The target is a DUF4926 domain-containing protein from Deinococcus, possibly a single domain of it.

Target sequence: MTEWTSYAAGMELLDTVRLNQDLPNKGLRAGAVGVIVEVYTSPDYAYEVEFVNDDGSTNVMLPLRQEQLDPM

Starting nanobody, numbered sequentially along the chain: QVQLVESGGGLVQAGGSLRLSCAASGFIHRILLSAWYRQAPGKEREWVAAIGTLNGRTKYADSVKGRFTISRDNAKNTVYLQMNSLKPEDTAVYYCYVLTRTEYWGQGTQVTVSA

A model of the two together, with the target as the first chain:
């Protein structure tokens, strides 16, 4: 999937992304692959992103801002 | 070992239907997303449809909306593509795609739609 920019966000539901910073408390490192599972528009744009944790055993979901994500 | 086994391709007349299946086995990591891509001769591979594993949400390329339906049977770890109202321009090799911590691709199955 490529980035497809709309007025609302620039990223859409089910887009594949990479985390661009370490989040060690969540067991995630920069480069981790994720999928956008929800788009929030209020109060500000944010994305619920689903990742697989470092050992691949479970899913981690957390809200992130566009600045924390790169297209995959 | 990870395997993606596609089936259901073939030759069909325009207006017809096919159902593709992709059975996934050997995955030890959680699956985030399953999808179908296709590649026609002389063209780049293009995304067709995707489905989120946990939330079940779907997304379709504009060229197939209303004609194709992606679905997933989590118990069988199998993703499907129901293709209706097929057109000659749908002729392509269809690839199963699974995303975990990395990308996995099937070998592809040929779909040929004759006029």
């Amino acid at each position: 999937m490529t980035e497809w920019t709309s007025y609302a966000a620039g990223m859409e539901l089910l887009d594949t992304v990479r985390l661009n910073q370490d989040l060690p408390n969540k067991g995630l490192r920069a480069g981790a692959v994720g999928v956008i599972v929800e788009v929030y528009t209020s109060p500000d744009y944010a994305y619920e992103v689903e990742f697989v944790n470092d050992d691949g055993s479970t899913n981690v979901m957390l809200p992130l801002r566009q600045e924390q994500l790169d297209p995959m | 070992q990870v395997q993606l086994v596609e089936s259901g391709g073939g030759l069909v007349q325009a207006g017809g239907s096919l159902r593709l299946s992709c059975a996934a086995s050997g995955f030890i990591h959680r699956i985030l997303l399953s999808a179908w891509y296709r590649q026609a001769p002389g063209k780049e591979r293009e995304w067709v449809a995707a489905i989120g594993t946990l939330n079940g949400r779907t997304k379709y390329a504009d060229s197939v909306k209303g004609r194709f339906t992606i679905s997933r049977d989590n118990a069988k770890n199998t993703v499907y593509l129901q293709m209706n109202s097929l057109k000659p321009e749908d002729t392509a090799v269809y690839y199963c795609y699974v995303l975990t911590r990395t990308e996995y691709w099937g070998q592809g199955t040929q779909v040929t739609v004759s006029a």

All structures and binding outcomes here are computational estimates, and none has been measured.

## Trial 1

What does H29Y + G52Y do to the starting design, our first reference? Predicted binding is far weaker. In the reference, H29 in CDR1 rests on target G56, and G52 in CDR2 only grazes target L14. The variant cannot be placed reliably, so crowding by the tyrosines is only a guess.

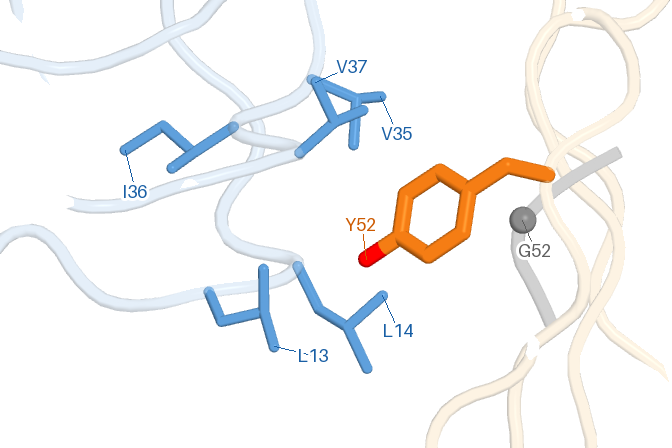
G52Y near target L14, V35 and V37, with the old side chain gray, the new one orange and target residues blue. Only one of the repeated predictions is pictured each time, with dashes for its possible hydrogen bonds; the text follows the consensus of the predictions, so the two can differ.

## Trial 2

How does the polar set L32N + Y97R + L99D fare? It ranks far worse, with no dependable pose. L32 ordinarily lies across target G34, V35, E50, F51 and V52. In CDR3, L99 meets target T16, V33 and M72, the last of which Y97 brushes. These largely nonpolar strand surfaces probably offer polar groups little in return for shedding water.

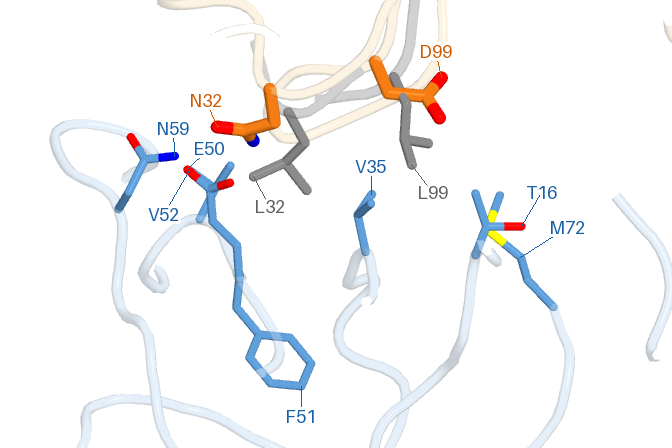
L32N + L99D overlaid on the reference pose, near target T16, V35, V52 and M72.

## Trial 3

What follows from G52L + R101K? Computed binding goes up, and this becomes the reference. L52 reaches target L14, V35 and V37, a hydrophobic patch that glycine hardly touches. K101 preserves arginine's contacts with target V52 and D54, including the hydrogen bond to the D54 backbone.

Nearby, binder R30 gains a salt bridge to target E50, and binder L54 trades that glutamate for target V37. Covering the patch is the likelier explanation, though neither substitution is tested alone.

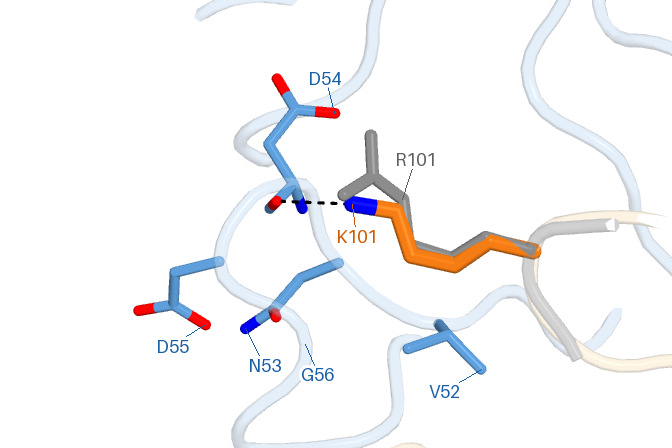
R101K beside target V52, D54 and G56.

## Trial 4

Where does L32V + L52F + K101F take the design? Predicted affinity is much lower, and no trustworthy complex emerges. Valine may be too short to span target V35 through V52 across the strands as L32 does. The rings may also fit poorly where L52 meets the hydrophobic patch and K101 bonds to the backbone of target D54.

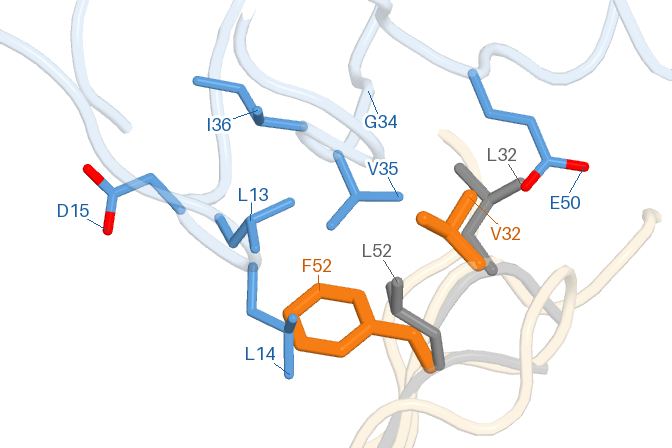
L32V + L52F overlaid on the reference pose, near target L14, V35 and E50.

## Trial 5

What about L33N + I51T + L54Y? This combination ranks worse. N33 keeps leucine's contact with target V35 but loses L14, and Y54 keeps target M61 but loses V37. Binder position 51 stays marginal. Although Y97 gains a hydrogen bond to target T16, L99 leaves target T16 and M72 for G34. Thinner hydrophobic packing plausibly explains the decline.

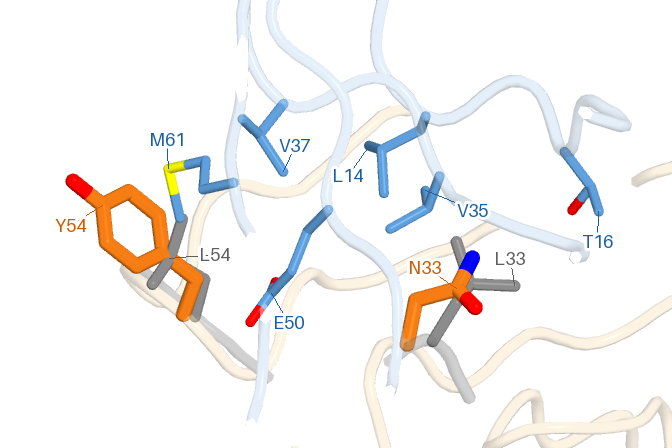
L33N + L54Y with target L14, V35, V37 and M61.

## Trial 6

How does the interface respond to L32F + L33V + L52Y? Computed binding goes down sharply. All three original leucines converge on target V35, and two also touch target L14. Two rings and a shorter branched chain may disrupt that shared fit, but the variant's placement is too uncertain to tell.

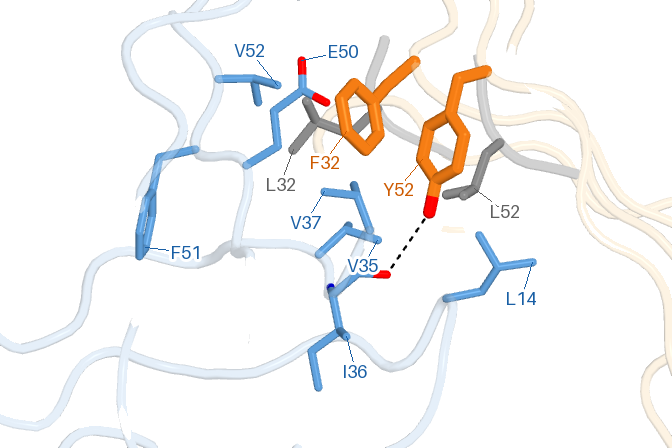
L32F + L52Y around target L14, V35, V37 and V52.

## Trial 7

Suppose CDR2 receives A50I + L52K + R57G: what happens? The set is predicted to diminish binding greatly, leaving no credible pose. Lysine brings charge to the position facing the hydrophobic patch, while glycine removes the side chain that lies against target L13 and pairs with target E38. Either could be costly, as could extra bulk at A50, which skims target L14.

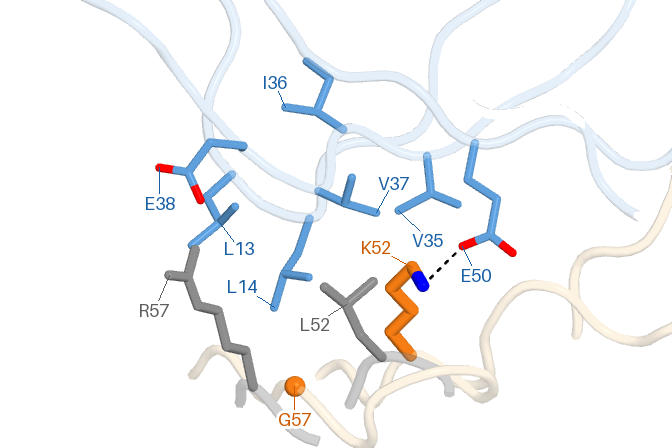
L52K + R57G near target L13, L14, V37 and E38.

## Trial 8

And if CDR1 receives R30I + L32Y + L33Y? Predicted binding is much weaker. Isoleucine cannot reproduce R30's salt bridge to target E50, and the tyrosines may crowd the space around target V35 that both leucines occupy. Without a reliable structure, these remain inferences.

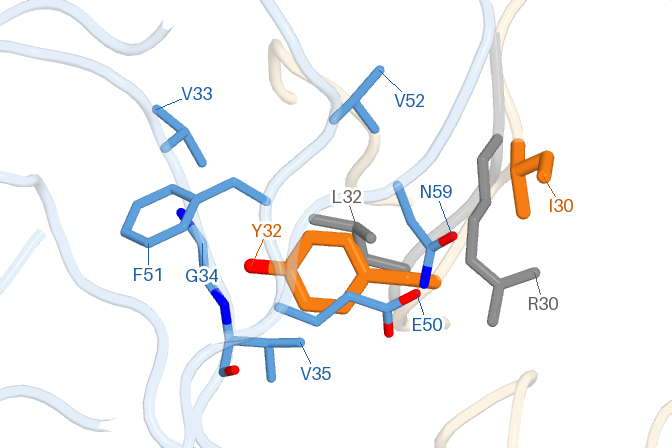
R30I + L32Y overlaid on the reference pose, near target V35, E50, V52 and N59.

## Trial 9

What comes of R30P + L54R + T102S? Predicted affinity is higher, so all three enter the reference. P30 gives up the salt bridge to target E50 and settles against target V52, T58 and N59, while neighboring H29 gains a hydrogen bond to the backbone of target G56. R54 retains target M61 but loses V37, and binder position 102 makes no lasting contact before or after.

Proline may hold CDR1 in a shape that suits this target loop, though its contribution cannot be separated from the others.

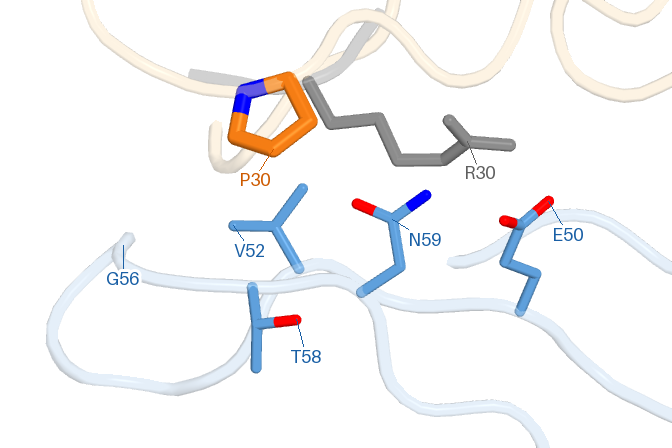
R30P among target E50, V52, T58 and N59.

## Trial 10

Which way does H29D + L99F move the prediction? It ranks far worse. F99 adds target T16, V35 and M72 to leucine's contacts with target V33 and G34. D29, however, loses the hydrogen bond to target G56 and lies on target V52, while P30 lets go of target N59. The target's acidic D54 and D55 may repel the aspartate. Broader contact at one position does not guarantee a better design.

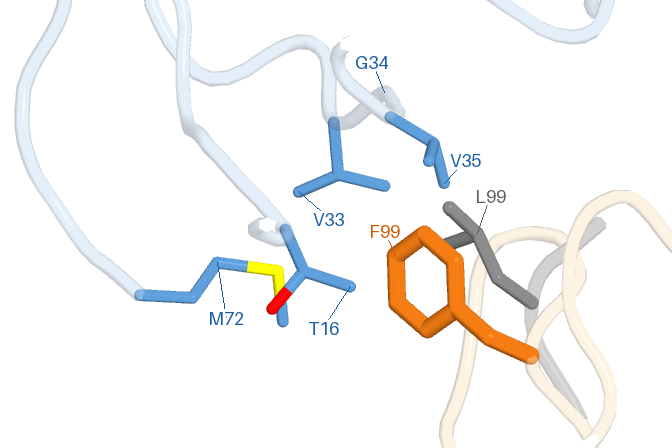
L99F with target T16, V33, V35 and M72.

## Trial 11

What should we expect from H29P + L52V + L99F? Computed binding goes far down, and the pose is unresolved. Proline could distort the backbone where H29 bonds to target G56, and valine has less reach toward target L14, V35 and V37. F99 appears in a second losing variant, but again has company.

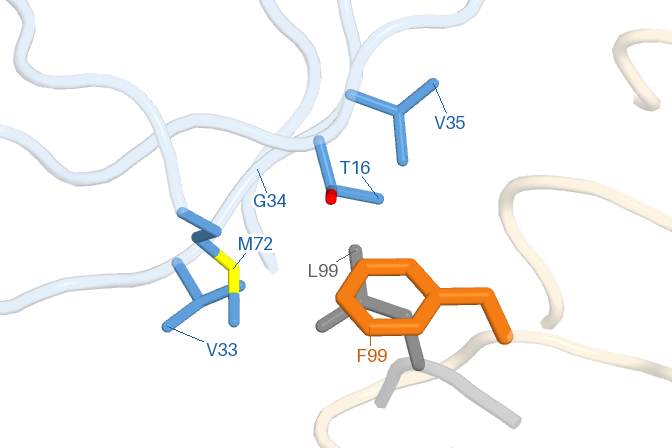
L99F near target T16, V33, G34 and M72.

## Trial 12

How does H29L + L32K compare with the reference? Its predicted affinity is far lower, with no convincing placement. Lysine might seem a partner for target E50, but L32 also covers target V35, F51 and V52, where burying a charge is probably expensive. Replacing H29 may disturb its hold on target G56 as well.

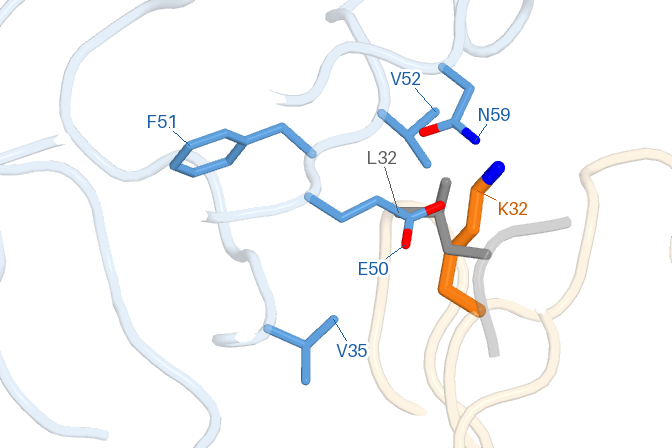
L32K near target V35, E50, F51 and V52.

## Trial 13

What happens when R54L + K101F removes two positive charges? Predicted binding is weaker. L54 regains target V37 alongside M61. F101 still lies on target V52 and D54 but lacks lysine's hydrogen bond to the backbone, and P30 loses target N59. The missing bond and reduced attraction to an acidic target may outweigh the added packing and a new salt bridge from binder K59 to target D15.

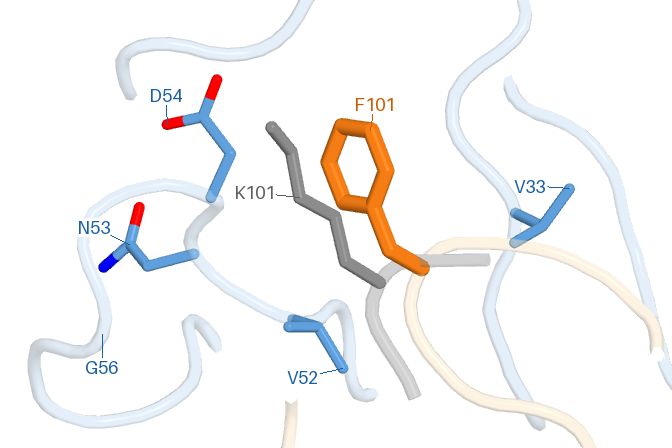
K101F beside target V52, D54 and G56.

## Trial 14

What is the effect of L32Q + R57K? The pair is predicted to diminish binding substantially. Q32 gains a hydrogen bond to the backbone of target E50, and K57 forms a salt bridge with target E38 while staying on target L13. Yet Q32 loses target F51, and P30 loses target V52 and N59. The new polar bonds apparently fail to repay the loosened CDR1 packing.

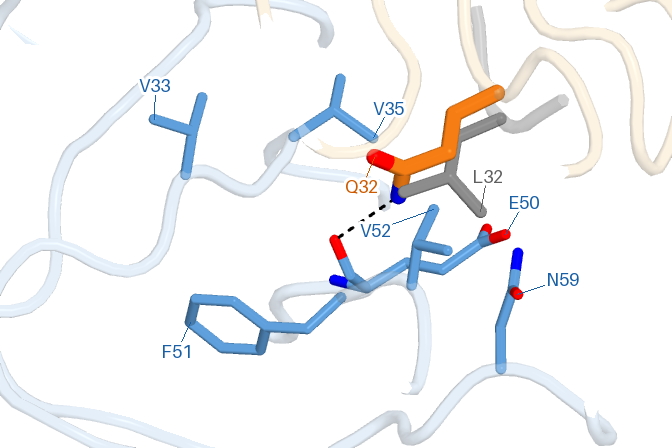
L32Q with target V35, E50, F51 and V52.

## Trial 15

Where does L32F + L52F + R54Q land? It ranks far worse, and the binder shifts on the target. F32 leaves target F51 and reaches G56 and S57, F52 exchanges target L14 for E50, and Q54 moves from target M61 to S57 and T58. H29 loses its grip on target G56. The larger rings may force this rearrangement.

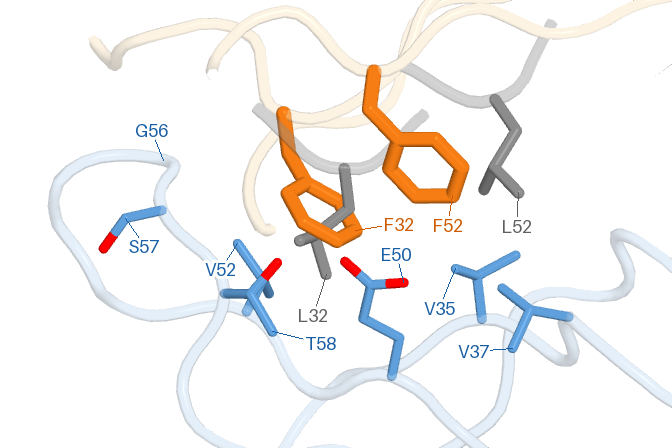
L32F + L52F among target V35, V37, E50, V52 and S57.

## Trial 16

How does R57K + Y97R + K101L turn out? Computed binding goes down. K57 pairs with target E38, and R97 hydrogen-bonds to target T16 where tyrosine rested against it. L101 keeps target V52 and D54 but drops the backbone hydrogen bond, while H29 moves from target G56 to those same residues. As in trial 13, the result suggests that a donor at binder position 101 is useful.

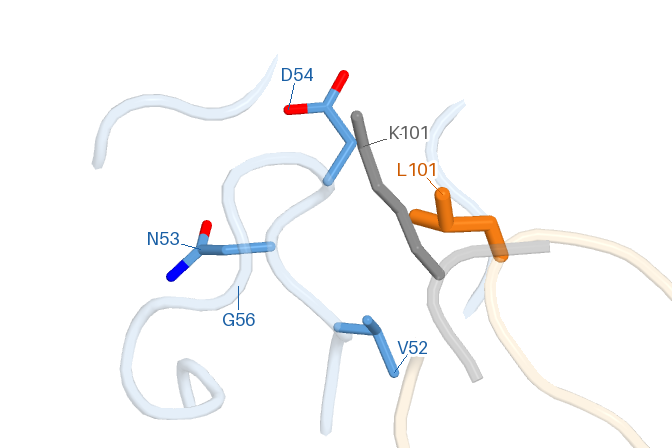
K101L beside target V52, N53, D54 and G56.

## Trial 17

What does L32K + R57W + L99V bring? Predicted binding is far weaker, and the complex is too uncertain to read. A charge again replaces the leucine covering target V35 and V52, which may be enough. Tryptophan in place of R57 on target L13, or valine in place of L99 on target V33 and G34, could also contribute.

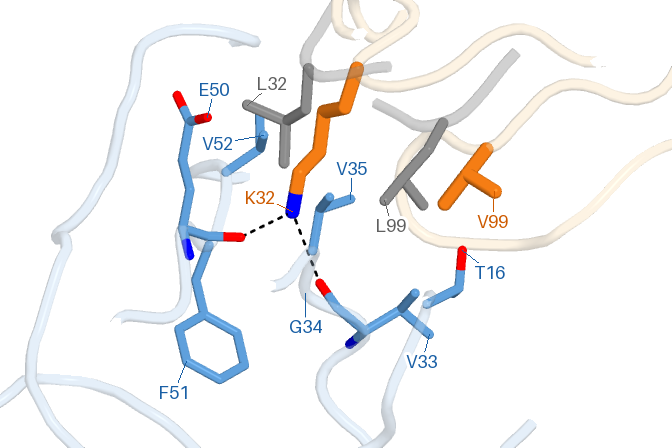
L32K + L99V near target V33, V35, E50 and V52.

## Trial 18

What if H29S + L99A + T100S shrinks three side chains? The set is predicted to boost binding and becomes the reference. S29 preserves histidine's contact and hydrogen bond with the backbone of target G56. A99 only skims target T16, V33 and V35, and S100 remains peripheral.

Elsewhere, K101 adds target G56 and binder E103 forms a salt bridge with target R18, although L52 loses target V35. Smaller residues may let CDR3 settle differently, since contacts at the substituted positions do not explain the gain.

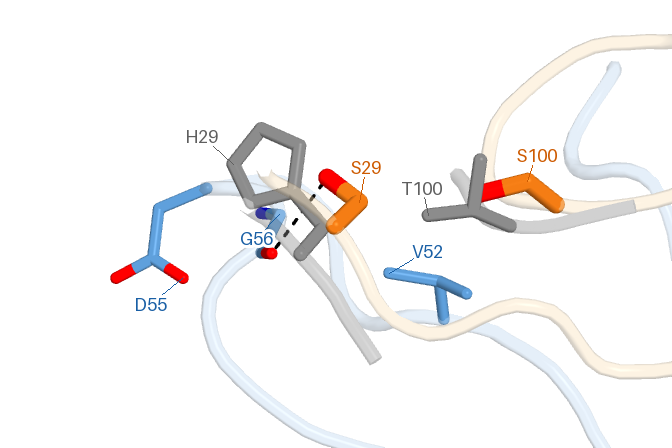
H29S + T100S with target V52, D55 and G56.

## Trial 19

How does A50L + R57K + Y97N perform? Predicted affinity is much lower. L50 now presses on target L14, but K57 moves there too, abandoning target L13 and the salt bridge that R57 makes with target E38 in this reference. N97 loses target T16, and S29 detaches from target G56. Losses so far apart suggest that the whole binder sits less well.

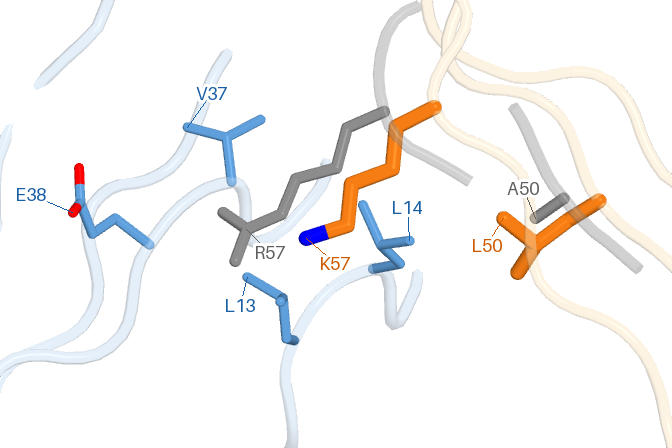
A50L + R57K near target L13, L14, V37 and E38.

## The resulting design

The best design comes from trial 18 and ranks far better than the start, with a confidently predicted interface. It carries H29S + R30P + G52L + L54R + L99A + T100S + R101K + T102S.

Final sequence: QVQLVESGGGLVQAGGSLRLSCAASGFISPILLSAWYRQAPGKEREWVAAILTRNGRTKYADSVKGRFTISRDNAKNTVYLQMNSLKPEDTAVYYCYVASKSEYWGQGTQVTVSA

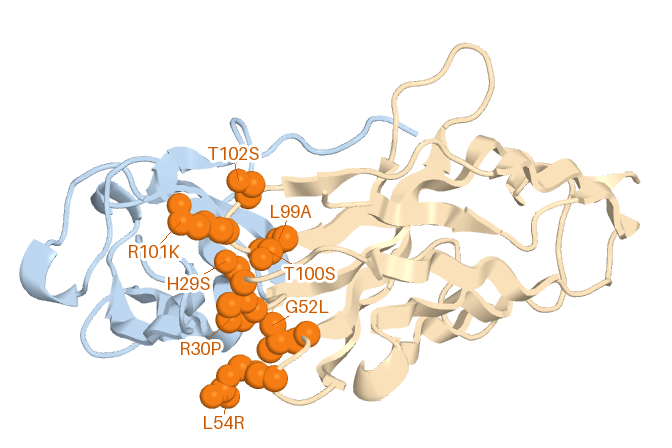
The final complex, with the target pale blue, the binder pale orange and side chains that differ from the start as orange spheres.

So what does this target want? Because every substitution comes in a group, preferences at single positions are inferred. The predictions favor a core of binder leucines at 32, 33 and 52, covering target L14, V35, V37, F51 and V52. Beside it, they favor compact S29 and P30 against the target's G56 to N59 stretch, and a positive hydrogen-bond donor at 101 for the backbone of target D54.

Around that core, they favor complementary charges: binder R54, R57, K59 and E103 pair with target E50, E38, E12 and R18, respectively. Binder Y97 rests on target T16, while position 99 can be as small as alanine.

The predictions argue against aromatic or charged residues in the leucine core, nonpolar residues at 101, and replacing R57, even with lysine. Above all, they favor keeping L32, since every variant that changes it ranks far worse.